An isoleucine in a loop, flanked by proline and glycine, is the landmark of this site on a cupin type-2 domain-containing protein from Actinomycetes. The binder is a helical minibinder of 74 residues. All structures, and the effect of every sequence change, come from prediction rather than measurement.

Target sequence: MDAAVTRVVAAADIAPNARRGGDLRVLLSPRTVESTSGFLGVLRLAPGEFVSEHYHPYSEEFLYVVAGSLTVLLDGAPVEVAQGSAVFVPIGVRHRVQNDGSAPAEAVFQLAPLAPEPALGHVDTEPLPDPDAAQPKVSG

Starting binder: MTEKERALAEFRRILEILKEGDSSAEGYAELQKMAVEHLMEAIDGGDKELQERFRQLAKRVRRAEQRAQRRERQ

Structure prediction before any mutation:
Amino acid sequence: MDAAVTRVVAAADIAPNARRGGDLRVLLSPRTVESTSGFLGVLRLAPGEFVSEHYHPYSEEFLYVVAGSLTVLLDGAPVEVAQGSAVFVPIGVRHRVQNDGSAPAEAVFQLAPLAPEPALGHVDTEPLPDPDAAQPKVSG
Amino acid sequence: MTEKERALAEFRRILEILKEGDSSAEGYAELQKMAVEHLMEAIDGGDKELQERFRQLAKRVRRAEQRAQRRERQ
């Protein structure tokens, strides 16, 4: 029952990664559940908060809005993602996730496949808002 | 040869290897890294045509890798 016991991960047990902005937590990953295909997490943005622009060279991203709404800039072009909607981010597409509304926003996101190495998982394309914030490990 | 001409030559070379369809899963993983490196260079250079070409190529290489992995499990 060893690996099977660690299949449920609560967001409350994961430290947030705020380096790119917002409250971002990776719940299911190689670190937490030895996943091999990707990772899944949750994002919370207060009004006016954002996740700074970046892209994933190896991974597609799927993001579903659970509460509130988000403006997602895809290569600089804004799309609105309302509660109950999802957005797809192809590999190599720069994206910036913003809460331009007046209520807190919450989303679930998934990336797949994993990059070959953690260092290849993201490429930042704007200055990090909190470069010294603690960074929980996502994979190996 | 210009950077764009070199990138397009590499794009065609990888596409030819894909059309042959007989690489190992490890071989396709290496081609994936090459396609992604060109994608990252195209993003840095602002060349949206090359970005789209290498984005689609990387997707095709990954599908070929998955097929090779399934064959090798047997």
């Amino acid at each position: 029952m060893d690996a099977a016991v660690t299949r449920v991960v609560a967001a409350a047990d994961i430290a947030p990664n705020a380096r790119r902005g917002g409250d971002l937590r990776v719940l299911l990953s190689p670190r937490t559940v030895e996943s091999t295909s990707g990772f899944l997490g949750v994002l919370r943005l207060a009004p006016g908060e954002f996740v700074s622009e970046h892209y994933h060279p190896y991974s597609e991203e799927f993001l579903y809005v659970v509460a509130g709404s988000l403006t997602v800039l895809l290569d600089g072009a804004p799309v609105e993602v309302a509660q109950g909607s999802a957005v797809f981010v192809p590999i190599g597409v720069r994206h910036r996730v913003q809460n331009d509304g007046s209520a807190p926003a919450e989303a679930v996101f998934q990336l797949a496949p994993l990059a070959p190495e953690p260092a290849l998982g993201h490429v930042d394309t704007e200055p990090l808002p909190d470069p010294d914030a603690a960074q929980p490990k996502v994979s190996g | 040869m210009t950077e764009k001409e070199r990138a397009l030559a590499e794009f065609r070379r990888i596409l030819e290897i894909l059309k042959e369809g007989d690489s190992s899963a490890e071989g396709y993983a290496e081609l994936q890294k090459m396609a992604v490196e060109h994608l990252m260079e195209a993003i840095d250079g602002g060349d949206k045509e090359l970005q789209e070409r290498f984005r689609q190529l990387a997707k095709r290489v990954r599908r070929a890798e998955q097929r090779a992995q399934r064959r090798e499990r047997q």

That isoleucine is target I91, contacted at the start by binder L39 and R55. The binder's second helix also lays Q32, K33, V36, M40 and I43 across target Y55, P57, Y58 and G92, while R62 on its third helix reaches target P113. Each mutant is built on, and compared with, the best design so far, the incumbent.

R62Y improves predicted binding. Both side chains pack on target P113, but an aromatic ring plausibly suits the proline better than a flexible, charged arginine. Elsewhere, binder K48 no longer sits near the like-charged target R94, while binder L39 loses its packing on target I91 and binder R55 its hydrogen bond to the target G92 backbone. This mutant becomes the incumbent.

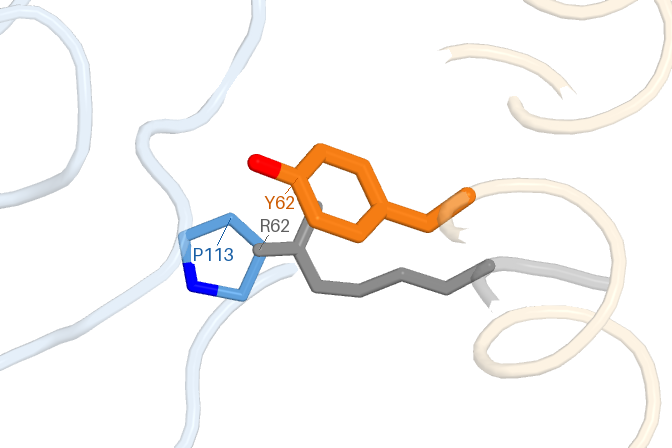
R62Y is shown beside target P113, with the old side chain gray, the new one orange and target residues blue. In every panel, a dashed line is a polar contact in that particular model; some don't hold up in repeat predictions, and the text doesn't count them.

V36L+M40R+K59N is strongly disfavored by the calculation, which finds no reliable binding mode. In the incumbent, V36 and M40 cover target Y55, P57 and Y58, and K59 forms a salt bridge with target E60. Extra bulk, a charge on a nonpolar patch or the missing lysine could each be responsible.

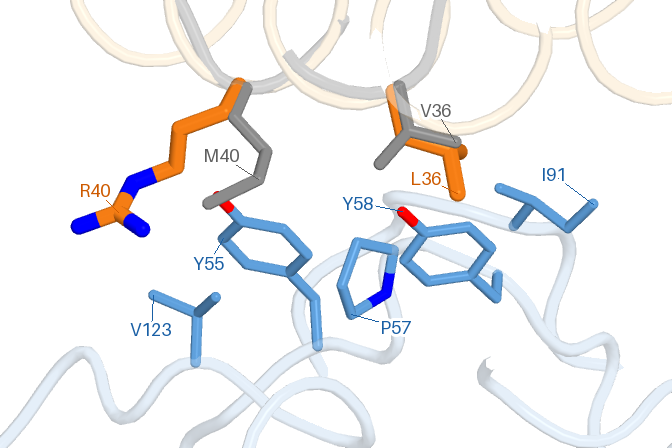
M40R and V36L are laid onto the earlier pose near target P57 and Y58.

R55F is expected to reduce affinity sharply, and the binder's placement becomes uncertain. The arginine packs on target I91 and hydrogen-bonds to its backbone. Phenylalanine offers nonpolar surface but no side-chain donor, which probably explains part of the loss.

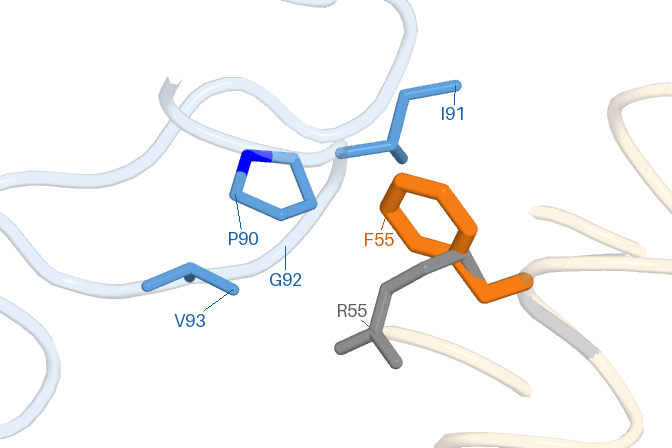
R55F is laid onto the earlier pose near target P90, I91 and G92.

With Y62H, predicted binding is essentially unchanged. Histidine packs on target P113 as tyrosine does, suggesting that either flat ring serves and the hydroxyl is dispensable. The incumbent keeps Y62.

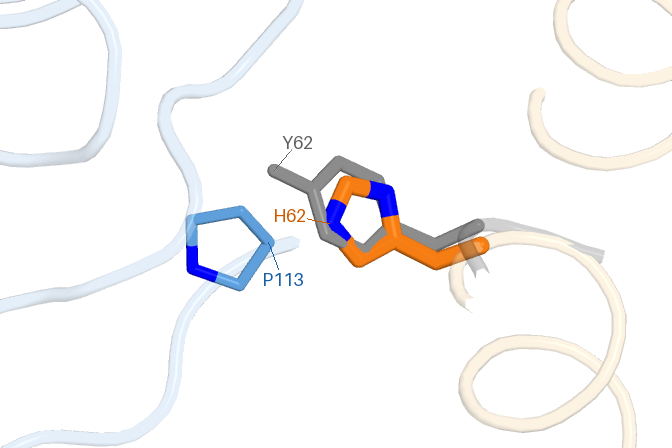
Y62H is shown beside target P113.

M40L+I43M+K59R leaves predicted binding greatly reduced, with no trustworthy complex. The original residues pack on target Y55, P57, G92 and I91, with the lysine also pairing with target E60. Each replacement preserves nonpolar character or charge, so shape may matter here, though no single culprit can be identified.

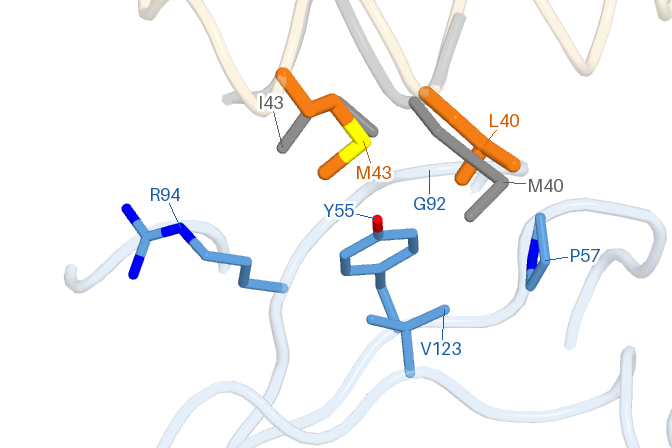
M40L and I43M are shown near target Y55, P57 and G92.

The calculation heavily disfavors Q32L+M40F+R55Q and cannot place the binder confidently. This mutant alters the side chain on target Y58, puts a rigid ring where methionine fits against target Y55 and P57, and shortens the hydrogen-bond donor at target I91. Their effects cannot be separated.

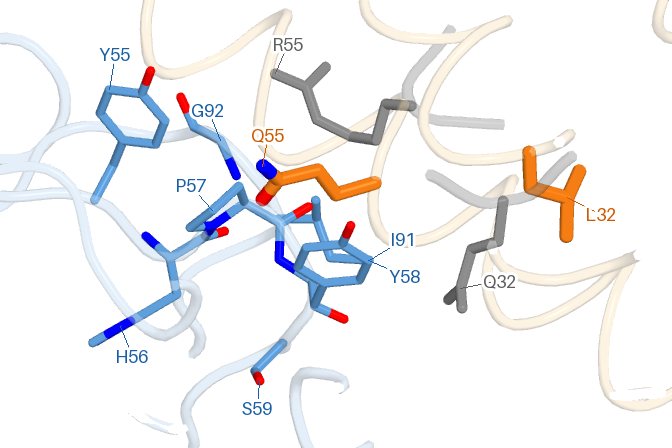
R55Q and Q32L are laid onto the earlier pose near target Y58 and I91.

For Q32N+L39I, the expected loss of affinity is large, and no dependable pose remains. Q32 rests on target Y58, whereas L39 only grazes target P57, I91 and G92. Asparagine has less reach and isoleucine branches next to the helix backbone, but the contacts alone do not explain so steep a drop.

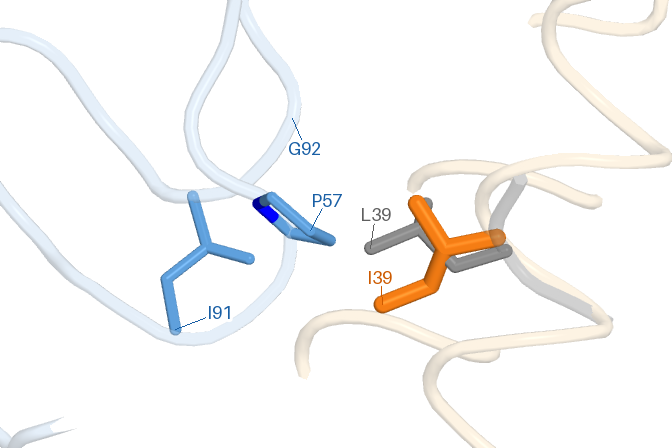
L39I is laid onto the earlier pose near target P57, I91 and G92.

R55Y+Y62V reduces predicted binding. The binder's new tyrosine packs on target P90 and I91 and hydrogen-bonds to target E60 instead of the I91 backbone, while the valine contacts target Y58 instead of P113. The binder shifts: its Q32 gains a hydrogen bond to the target P57 backbone, but its V36, M40 and I43 lose packing on target Y58, P57 and Y55, respectively. The new contacts apparently do not repay the old ones.

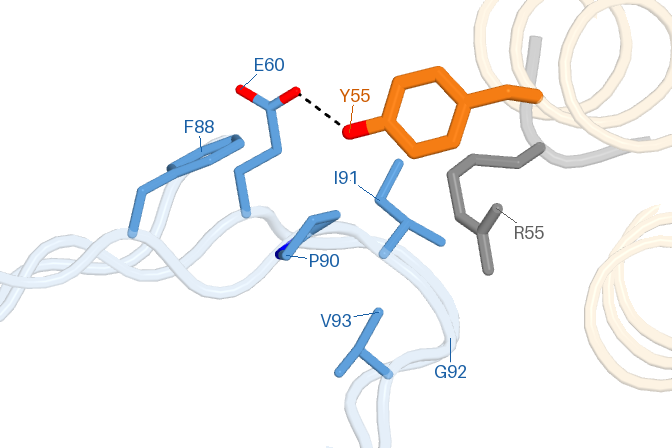
R55Y is shown near target E60, P90 and I91.

M40F+K59L is strongly disfavored, giving no credible predicted arrangement. Leucine cannot reproduce the lysine's salt bridge with target E60, and phenylalanine may fit target Y55 and P57 less well than a pliable methionine. Either could be enough.

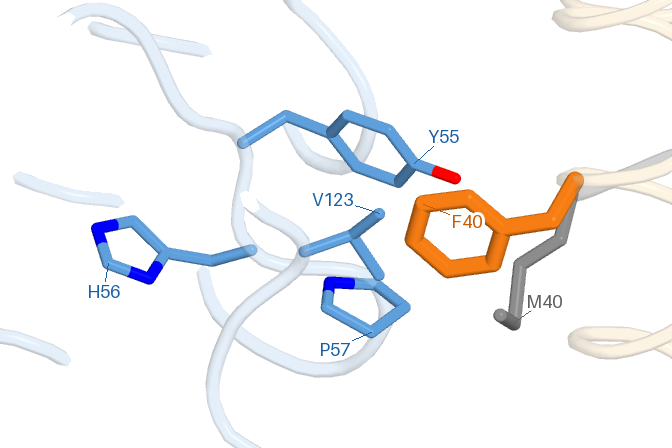
M40F is laid onto the earlier pose near target Y55 and P57.

Predicted binding falls steeply with L39A+R55F+K59E, and the docking is unreliable. Glutamate puts a negative charge where lysine pairs with target E60, and alanine trims a light contact around target I91. R55F is already very costly alone, however, so this says little about the other replacements.

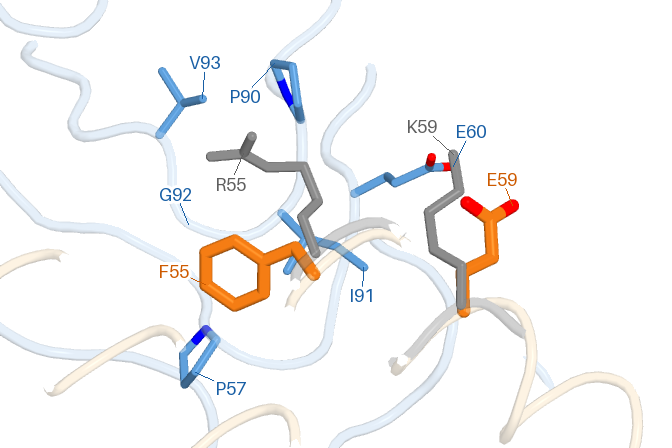
R55F and K59E are laid onto the earlier pose near target E60 and I91.

L39K is expected to weaken affinity severely, leaving no well-defined complex. Although the leucine only brushes target P57, I91 and G92, a lysine there would probably bury its charge without a partner. A lightly touching position can still be selective.

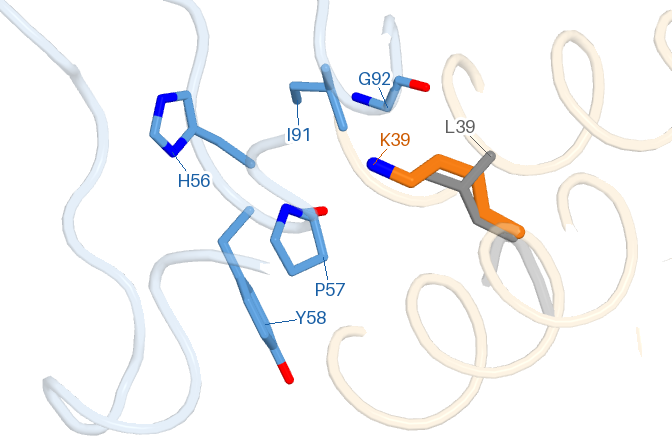
L39K is laid onto the earlier pose near target P57, I91 and G92.

I43V+Q51R is favored by the calculation. Valine keeps the packing on target Y55 and G92 and also touches target R94. Where glutamine has no persistent contact, arginine forms a salt bridge with target D75 and a hydrogen bond to the target G92 backbone, and binder R55 now packs on target P90 too. The new polar links are a likely source of the gain, although neither replacement is tested alone. Both pass into the new incumbent.

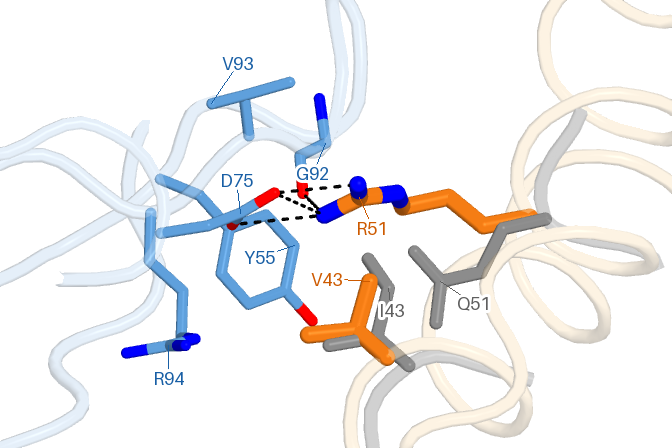
I43V and Q51R are shown near target Y55, D75, G92 and R94.

R6Q+Q32W+Y62H is expected to enhance affinity. Tryptophan retains the contact with target Y58 and extends to target P116, a tyrosine and proline pair well suited to a broad ring. Histidine stays on target P113, and position 6 makes no steady target contact before or after. Since Y62H is neutral in the earlier background, the tryptophan is the likeliest contributor, though it is not isolated. All three are carried forward.

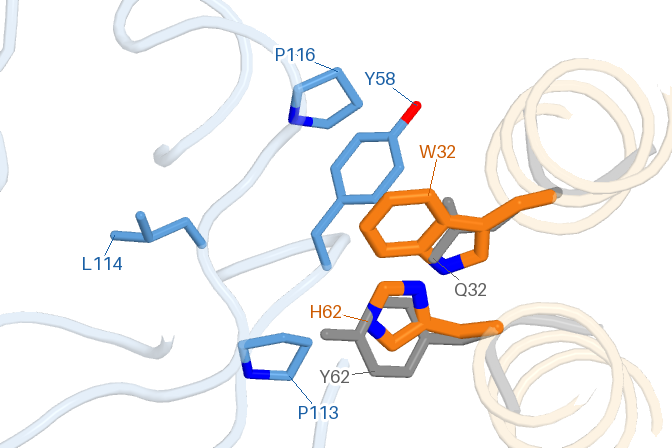
Q32W and Y62H are shown near target Y58, P113 and P116.

V36G+E37K makes no clear difference to predicted binding. Glycine gives up most of valine's packing on target P57 and Y58, and the new lysine just skims target Y58. Meanwhile binder K33 gains a backbone hydrogen bond to target Y58 and a salt bridge with target E117, and binder L39 packs on target P57. These gains may offset the loss. The incumbent stands.

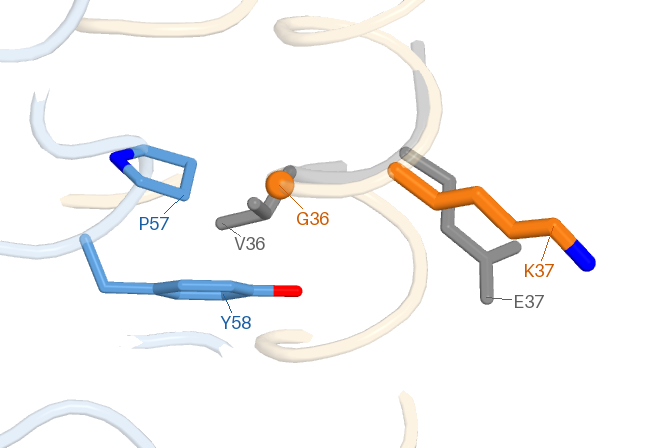
V36G and E37K are shown beside target P57 and Y58.

L39I+R55K greatly reduces predicted binding, and no convincing pose emerges. In the incumbent both positions pack on target I91, with R55 also touching target P90 and hydrogen-bonding to the I91 backbone. These seemingly mild replacements reshape both contacts with that loop at once.

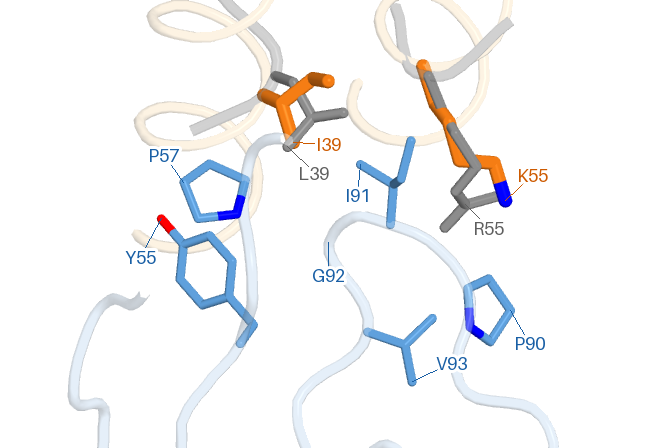
R55K and L39I are shown near target P57, P90 and I91.

V43D+R55Y is heavily disfavored by the calculation, which cannot settle on a complex. Aspartate brings charge to valine's packing site on target Y55 and G92, and tyrosine displaces the arginine that bonds to the target I91 backbone. The alternative hydrogen bond to target E60, seen earlier, evidently offers no rescue here.

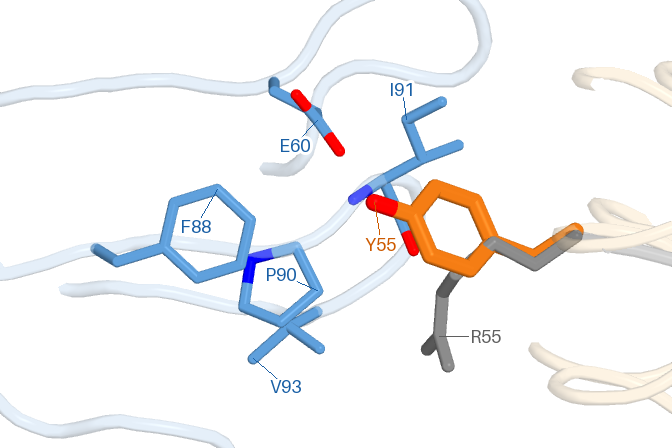
R55Y is laid onto the earlier pose near target E60, P90 and I91.

R55K by itself brings a large drop in expected affinity and an unreliable pose. Positive charge is therefore not enough. Arginine's reach and flat guanidinium group probably let it lie against target P90 and I91 while bonding to the backbone. This replacement could also account for the L39I+R55K result.

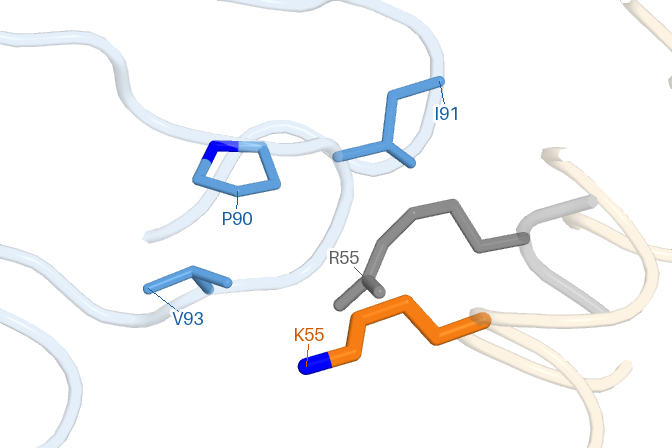
R55K is shown near target P90, I91 and V93.

With W32E+V36D+D44N, predicted binding is far weaker and the binder has no secure placement. Carboxylates replace side chains that pack on target P57, Y58 and P116, a likely mismatch for those rings. D44 has no lasting target contact, so its role is unclear.

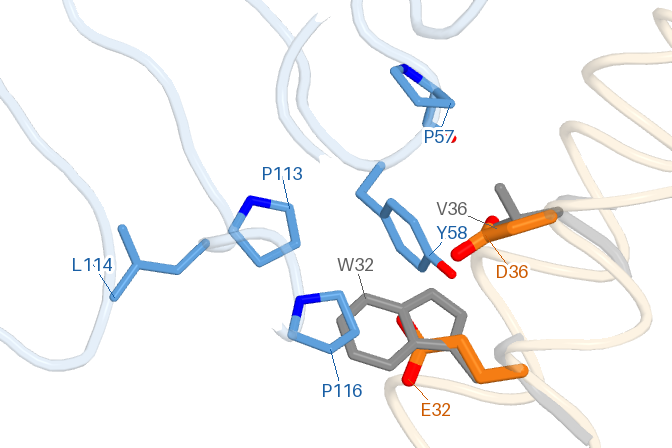
W32E and V36D are laid onto the earlier pose near target P57, Y58 and P116.

The best design overall carries R6Q+Q32W+I43V+Q51R+R62H relative to the start. Its predicted binding is much improved, and its interface is modelled with confidence.

Final binder: MTEKEQALAEFRRILEILKEGDSSAEGYAELWKMAVEHLMEAVDGGDKELRERFRQLAKRVHRAEQRAQRRERQ

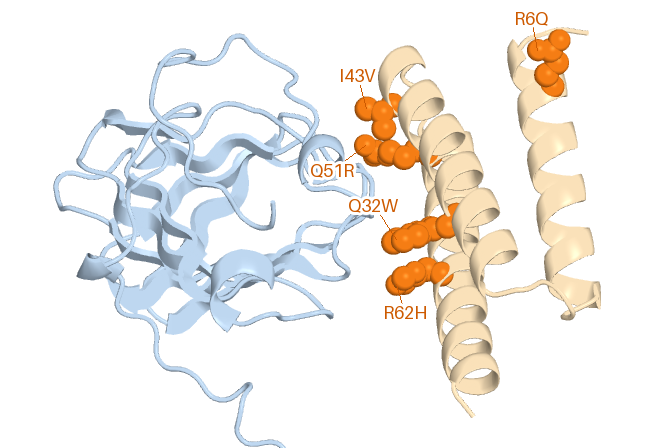
The final complex shows the target in pale blue, the binder in pale orange and side chains differing from the start as orange spheres.

The predictions favor a binder that covers the target's tyrosines and prolines with nonpolar side chains and meets the I91 loop with long, basic ones. On the second helix, that means tryptophan at 32 against target Y58 and P116, leucine at 39 on target I91, methionine at 40 on target Y55 and P57, and valine at 43 on target Y55 and G92. Position 36 holds valine, though glycine is tolerated alongside E37K.

On the third helix, they favor arginine at 55 for the target I91 backbone, arginine at 51 for target D75 and G92, lysine at 59 for target E60, and tyrosine or histidine at 62 against target P113.

The clearest things to avoid are replacing binder R55, even with lysine, and putting lysine at 39. Mutants with charges at 32, 36, 40 or 43, or any replacement of M40 or K59, are also disfavored, but those changes come only in combinations, so the evidence against each is weaker.